# Minibinder substitutions against Gb from Venturia

Target, Gb: MSIQEKYDDAYKNAKNLKGGDQQDQLDFYGWAKVASGADFAEAKRPGGFDFQGKYKYGAWEKVVMAGLSKERAQEEYVKRFEELKNKHGLKA

Starting minibinder: SLEGMSLSEKFVVFLRESLRRIREEAERRASRRARREVARLLRRAERVLRQAERLVRRHKERGERGWSEDFSRRLNRKGLEMERLIEEIRRLLQ

In silico complex, binder last:
């Protein structure tokens, strides 16, 4: 399977992971923003009272500042998905 | 330490500190005319803080795994309500 095909499968199934913490969810978000080709220069910086926006913006920013390409973000997403799947399983 | 706290617990600390700061500012700056309305808004802000604290506590007690979109959305609404209340108080302090 191509990395794109593996990524599409992981992205579709991430909601079915039986485990993972808040940081895993934010890491997935950040990688998916870059993997989808979203433009961080257009991202709106949220205020401190926007709980979802604050941490999602930071997760996206982290991946952008690390210089990850679309393909590299897909690879990181798939790697973490497989790790969590092996550790915790998927829902039926 | 903060490193042992979840992101939602850290957010509640942020809300509590924000409320403390605006309360102190109001004590210094509220005009006689504004005191009653500022006090009313502060009481509403305290209720919002308690609701956010309860949401986080219940989420932890339920042992829910990972980032729940419903929990996250509910906590986000409390944060935005707190912001609106603090902004209104600040307007009355000008």
């Amino acid at each position: 399977m191509s990395i794109q095909e593996k990524y599409d499968d992981a992205y579709k199934n991430a909601k079915n992971l039986k485990g993972g913490d808040q940081q895993d969810q934010l890491d997935f978000y950040g990688w998916a923003k870059v993997a989808s080709g979203a433009d961080f220069a257009e991202a709106k910086r949220p205020g401190g009272f926007d709980f979802q926006g604050k941490y999602k913006y930071g997760a996206w920013e982290k991946v952008v500042m690390a210089g990850l390409s679309k393909e590299r973000a897909q690879e990181e997403y798939v790697k973490r998905f497989e790790e969590l799947k092996n550790k915790h399983g998927l829902k039926a | 330490s903060l490193e042992g706290m979840s992101l939602s617990e850290k957010f509640v600390v942020f809300l509590r500190e924000s409320l403390r700061r605006i309360r102190e500012e109001a004590e210094r700056r509220a005009s006689r005319r504004a005191r009653r309305e500022v006090a009313r808004l502060l009481r509403r802000a305290e209720r919002v803080l308690r609701q956010a604290e309860r949401l986080v506590r219940r989420h932890k007690e339920r042992g829910e795994r990972g980032w729940s979109e419903d929990f996250s959305r509910r906590l986000n609404r409390k944060g935005l309500e707190m912001e609106r209340l603090i902004e209104e108080i600040r307007r009355l302090l000008q």

The site comprised the target's Gly20–Leu26 and Gly48–Lys56 stretches, each part loop and part helix. The binder's first and third helices surrounded target Phe49 and Phe51, while its loop residue Trp67 lay against Gln22, Gln25, Leu26, Phe51 and Gln52.

All structures and outcomes here were computed, not measured. Each variant was compared with the template, the best design up to that point.

## Trp67Lys and Arg73Gln

Predicted binding was essentially unchanged, and the template stayed. Binder Lys67 lost the tryptophan's packing, while position 73 still only grazed target Gln52. The contacts did not explain why this loss was tolerated.

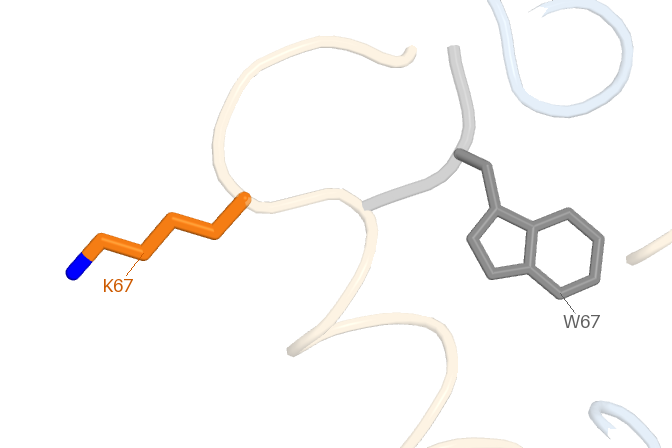
Trp67Lys, with the old binder overlaid on the new pose and no target residue near enough to draw; close-ups show old side chains gray, new ones orange and target residues blue. The close-ups each come from a single predicted structure, whose polar contacts are dashed; the text goes by what most predictions agree on, which may be fewer bonds.

## Leu15Tyr and Arg65Asn

This pair was predicted to diminish binding sharply and was dropped. Binder Leu15 had packed against target Phe49, and Arg65 had brushed Gly20. Tyrosine may have crowded Phe49, but no reliable pose emerged.

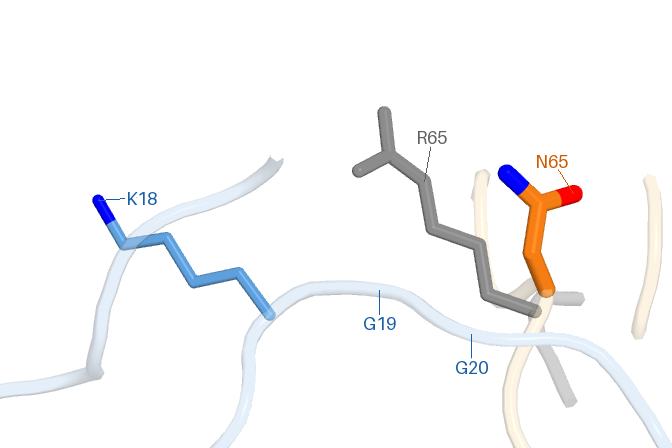
Arg65Asn with target Lys18, Gly19 and Gly20.

## Phe14Pro and Ser72Gly

Predicted binding fell steeply, leaving the template in place. Binder Phe14 had covered target Gly48 and Phe49, and Ser72 had hydrogen-bonded to Gln52. The new pose was uncertain; proline and glycine both tend to destabilize helices, so either could have contributed.

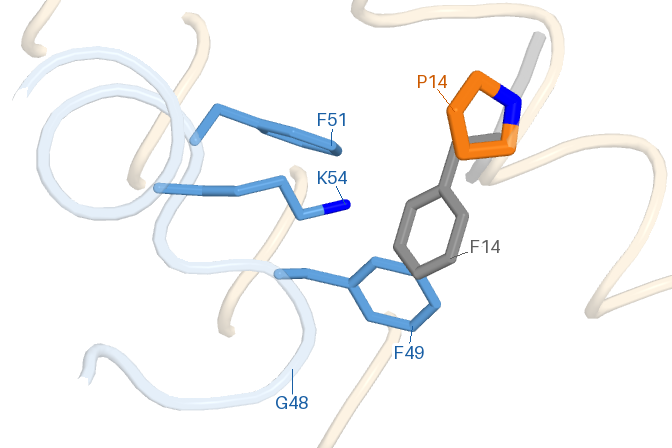
Phe14Pro with target Gly48, Phe49, Phe51 and Lys54.

## Glu69Phe and Asn76Leu

The variant was discarded, with binding predicted to diminish greatly. Binder Glu69 had skimmed target Gln52 and Lys56, while Asn76 had hydrogen-bonded to the backbone of Phe51 and Gln52. Leucine's side chain cannot form such bonds, a possible cause, though the pose was unreliable.

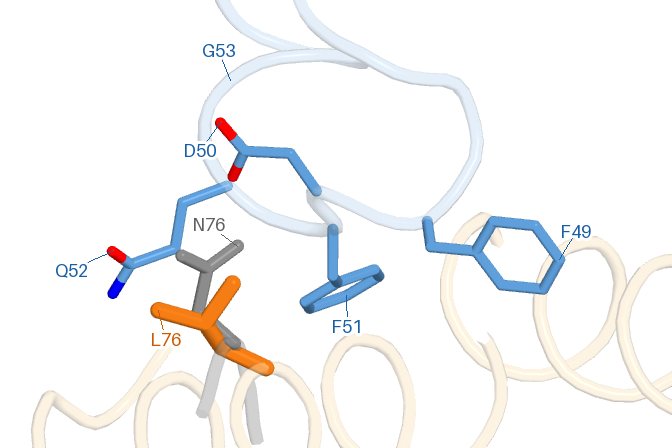
Asn76Leu with target Phe49 through Gly53.

## Ser18Thr, Gly66Gln and Met82Ser

These made little difference to predicted binding and were not kept. Binder positions 18 and 82 still packed against target Phe49, suggesting some tolerance there. Gln66, like the glycine, only skirted the loop around target Gly20, while binder Trp67 lost Leu26 and Gln52.

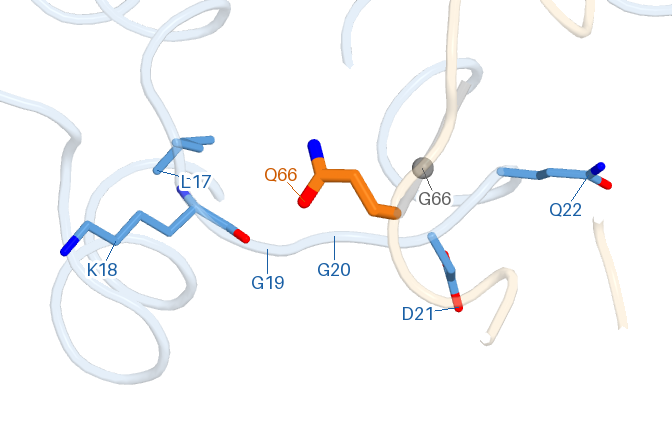
Gly66Gln with target Leu17 through Gln22.

## Leu15Phe, Arg65Ala and Ile86Leu

Together these were predicted to diminish binding, so the template stood. Binder positions 15 and 86 kept their packing on target Phe49, but Ala65 lost the faint contact with Gly20, and binder Leu80 left target Asp50. Reshaping the side chains around Phe49 may have disturbed the fit.

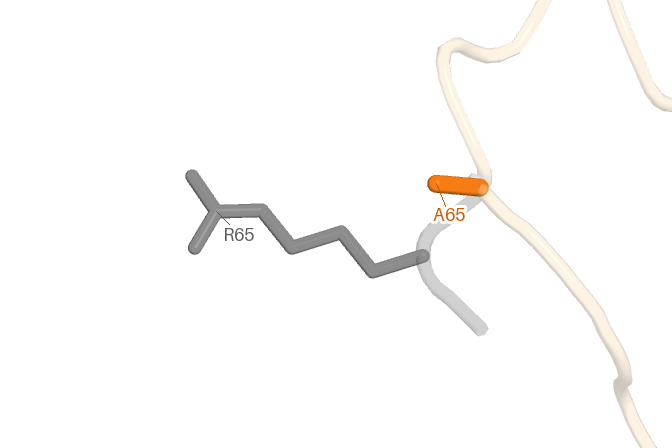
Arg65Ala, with the old binder overlaid on the new pose and no target residue within drawing range.

## Arg65Thr and Ser72Val

This pair was predicted to boost binding and became the template. Where arginine had hardly reached, binder Thr65 hydrogen-bonded to target Gly20's backbone, packed against Asp21 and made a backbone-to-backbone bond with Gln22. Binder Val72 traded serine's hydrogen bond to target Gln52 for packing on both Phe51 and Gln52. Either gain could have outweighed binder Trp67's lost packing on Gln25 and Gln52.

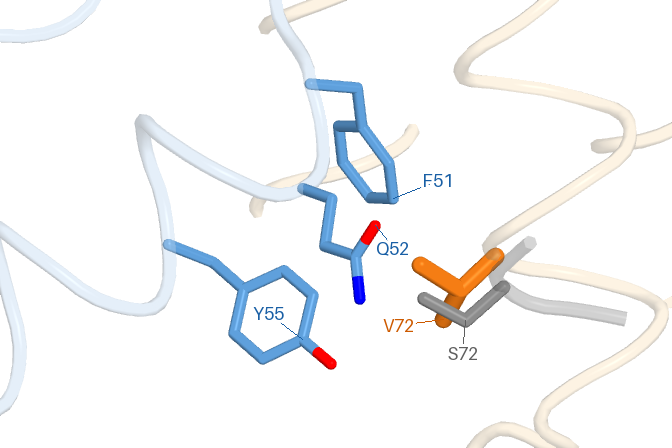
Ser72Val with target Phe51, Gln52 and Tyr55.

## His59Met and Asn76Arg

Binding was predicted to diminish, and neither substitution was retained. Binder position 59 stayed clear of the target. Arg76 formed a salt bridge with target Asp50 but gave up the backbone hydrogen bonds to Phe51 and Gln52, and binder Thr65 lost its hold. The charge pair apparently could not compensate.

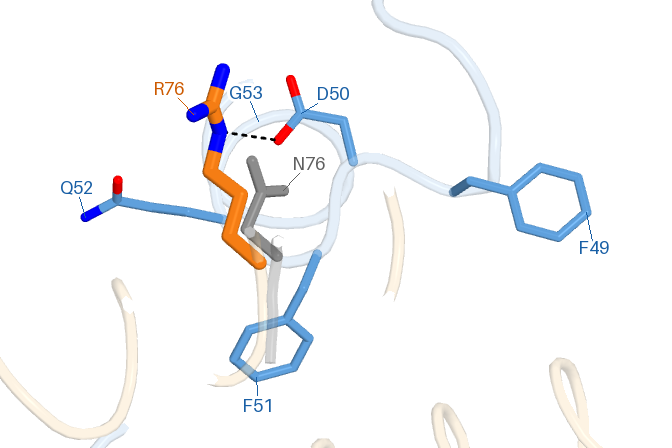
Asn76Arg with target Phe49 through Gly53.

## Leu7Pro and Asn76Thr

A predicted boost in binding made this the next template. Binder Pro7 packed against target Gln22, Leu26 and Tyr55, which leucine had only grazed in the template; proline is often tolerated at a helix's start. Thr76 kept a hydrogen bond to target Gln52's backbone and packed against Asp50. Binder Ser8 also gained hydrogen bonding to target Gln22, and Phe11 reached Tyr55. The credit could not be divided.

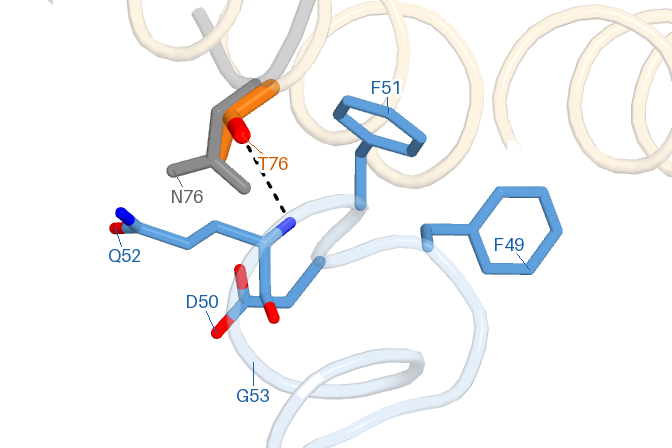
Asn76Thr with target Phe49 through Gly53.

## Gly66Leu, Trp67Ala and Gly79Ile

These were predicted to diminish binding severely and were set aside. Binder Trp67 had hydrogen-bonded to target Gln22 and Gln25 and packed on Leu26, Phe51 and Tyr55; the glycines had lain near the Gly20 loop and Phe49, respectively. No dependable pose remained. Since Lys67 had been tolerated earlier, crowding at the former glycines was also a plausible cause.

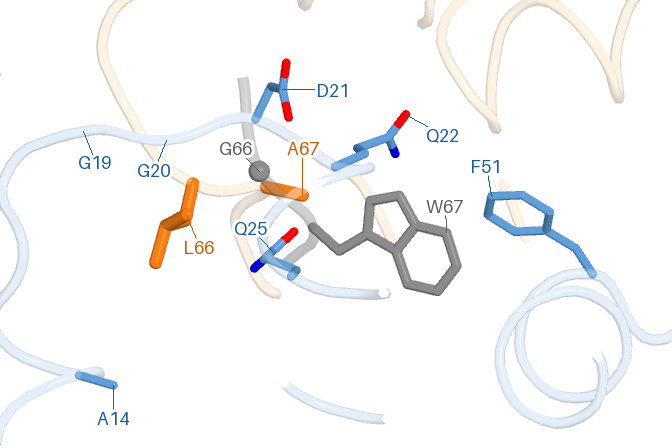
Trp67Ala and Gly66Leu with target Ala14, Gly19 through Gln22, Gln25 and Phe51.

## Met5Leu, Arg35Ser and His59Tyr

This set was predicted to boost binding and was adopted. Binder positions 5 and 35 made no lasting target contact, and 59 still only brushed target Gln22. Binder Trp67 gained packing on Gln25 but lost its hydrogen bond to Gln22. The contacts offered no clear explanation.

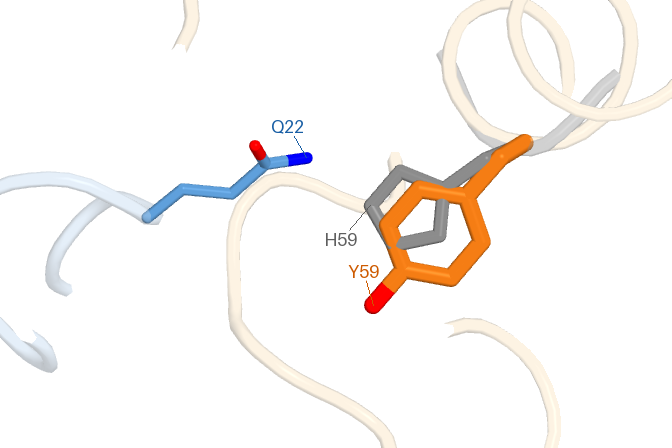
His59Tyr with target Gln22.

## Arg29Lys and Ser68Asp

Predicted binding rose, and both substitutions entered the template. Neither binder position steadily touched the target before or after, but Trp67 regained packing on target Gln52. Neighboring Asp68 might have settled the loop, though its effect was not isolated.

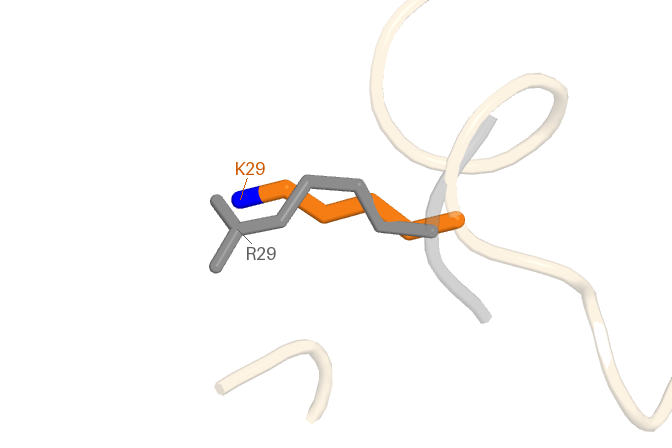
Arg29Lys, with no target residue close enough to draw.

## Ser6Trp, Phe11Thr and Phe71Tyr

The prediction was for greatly diminished binding, so the template held. Binder Trp6 packed on target Gln22, which serine had only skimmed, and position 71 remained marginal. Thr11 kept Phe51 and hydrogen-bonded to Tyr55, but lost the ring's packing on Phe49 and Tyr55. Binder Thr65 also lost its bond to target Gly20. A small polar residue probably filled this aromatic patch poorly.

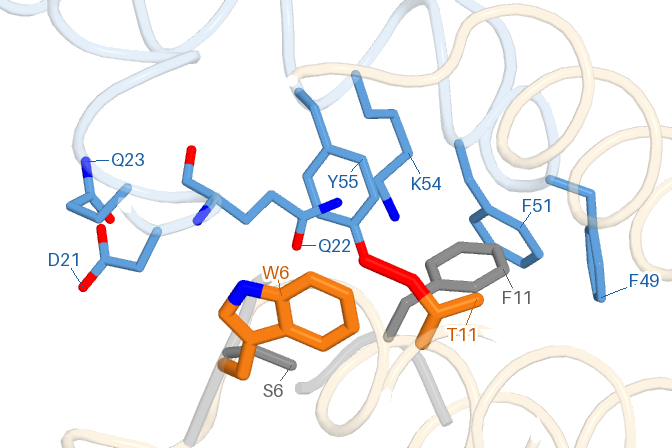
Phe11Thr and Ser6Trp with target Gln22, Phe49, Phe51 and Tyr55 among the residues drawn.

## Trp67Phe and Glu83Arg

This pair was predicted to diminish binding and was left behind. Binder Phe67 preserved most of the tryptophan's contacts but missed target Gln52, while position 83 still packed against Phe49. Either the smaller ring or the charge reversal could have been responsible.

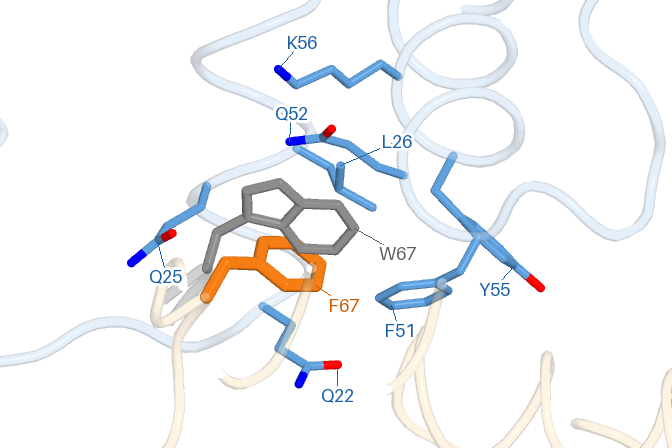
Trp67Phe with target Gln22, Gln25, Leu26, Phe51, Gln52, Tyr55 and Lys56.

## Gly66Pro and Trp67Phe

Predicted binding declined, and the template was retained. Binder Pro66 packed against and hydrogen-bonded to target Gln25, which glycine had only grazed. Phe67, however, left the tryptophan's site for target Ala14 and Lys15, and binder Thr65 lost its bond to Gly20. Proline's rigidity may have redirected the loop.

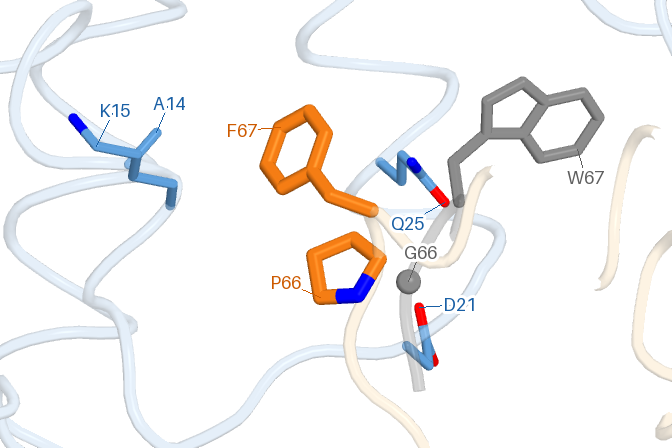
Trp67Phe and Gly66Pro with target Ala14, Lys15, Asp21 and Gln25, the old binder overlaid on the new pose.

## Gly66Ala and Leu75Glu

These were predicted to diminish binding substantially and were not kept. Binder Ala66 gained backbone hydrogen bonds to target Gly20 and Gln25, but Glu75 exchanged leucine's packing on Phe51 for contact and a hydrogen bond with Gln52. The pose shifted, and binder Phe11 lost target Phe49 and Tyr55. Placing a charge beside Phe51 was a likely liability.

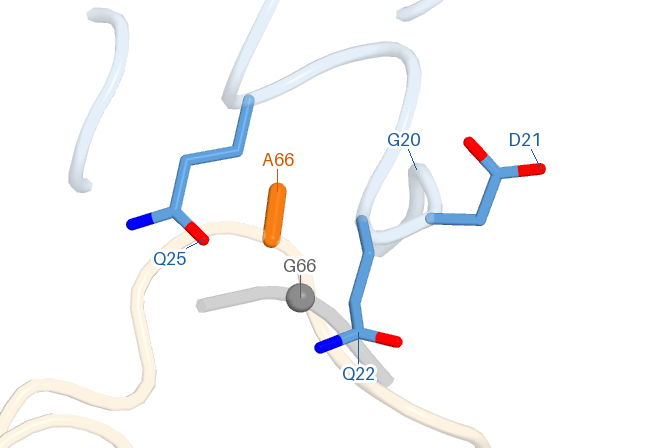
Gly66Ala with target Gly20, Asp21, Gln22 and Gln25.

## Best design

The best design came from the Arg29Lys and Ser68Asp variant. It also carried Met5Leu, Leu7Pro, Arg35Ser, His59Tyr, Arg65Thr, Ser72Val and Asn76Thr, and was predicted to bind far better than the start, with a confidently modelled interface.

Its sequence: SLEGLSPSEKFVVFLRESLRRIREEAERKASRRASREVARLLRRAERVLRQAERLVRRYKERGETGWDEDFVRRLTRKGLEMERLIEEIRRLLQ

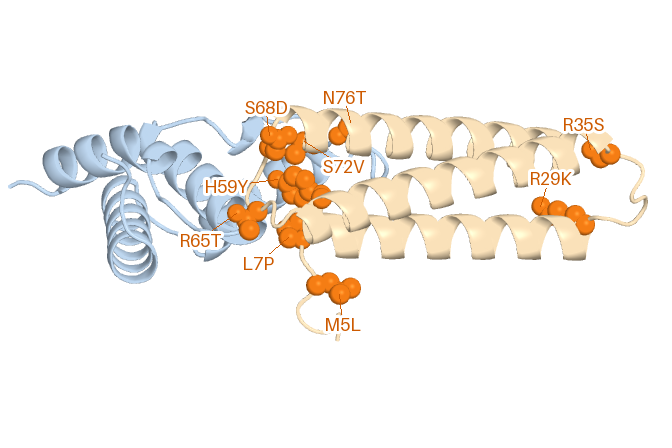
The whole final complex, with the target pale blue, the binder pale orange and side chains that differ from the start as orange spheres.

## What the predictions favored

The predictions favored nonpolar cover for target Phe49 and Phe51, supplied by binder Phe11, Phe14, Leu15, Val72, Leu75 and Ile86, with Pro7 against target Leu26 and Tyr55. Around this core, small polar side chains suited the target: binder Ser8 at Gln22, Thr65 at the Gly20 backbone and Thr76 at the Gln52 backbone. Tryptophan at binder position 67 bridged both target stretches, although an early variant tolerated its loss.

Disfavored variants included those with polar residues at binder positions 11 or 75, aromatics at 15, proline at 14, leucine or arginine at 76, or phenylalanine at 67. No variant replacing binder Gly66 improved on its template. Every substitution came with others, so these preferences remained inferences, but new hydrogen bonds or a salt bridge did not rescue predicted binding when established contacts were lost.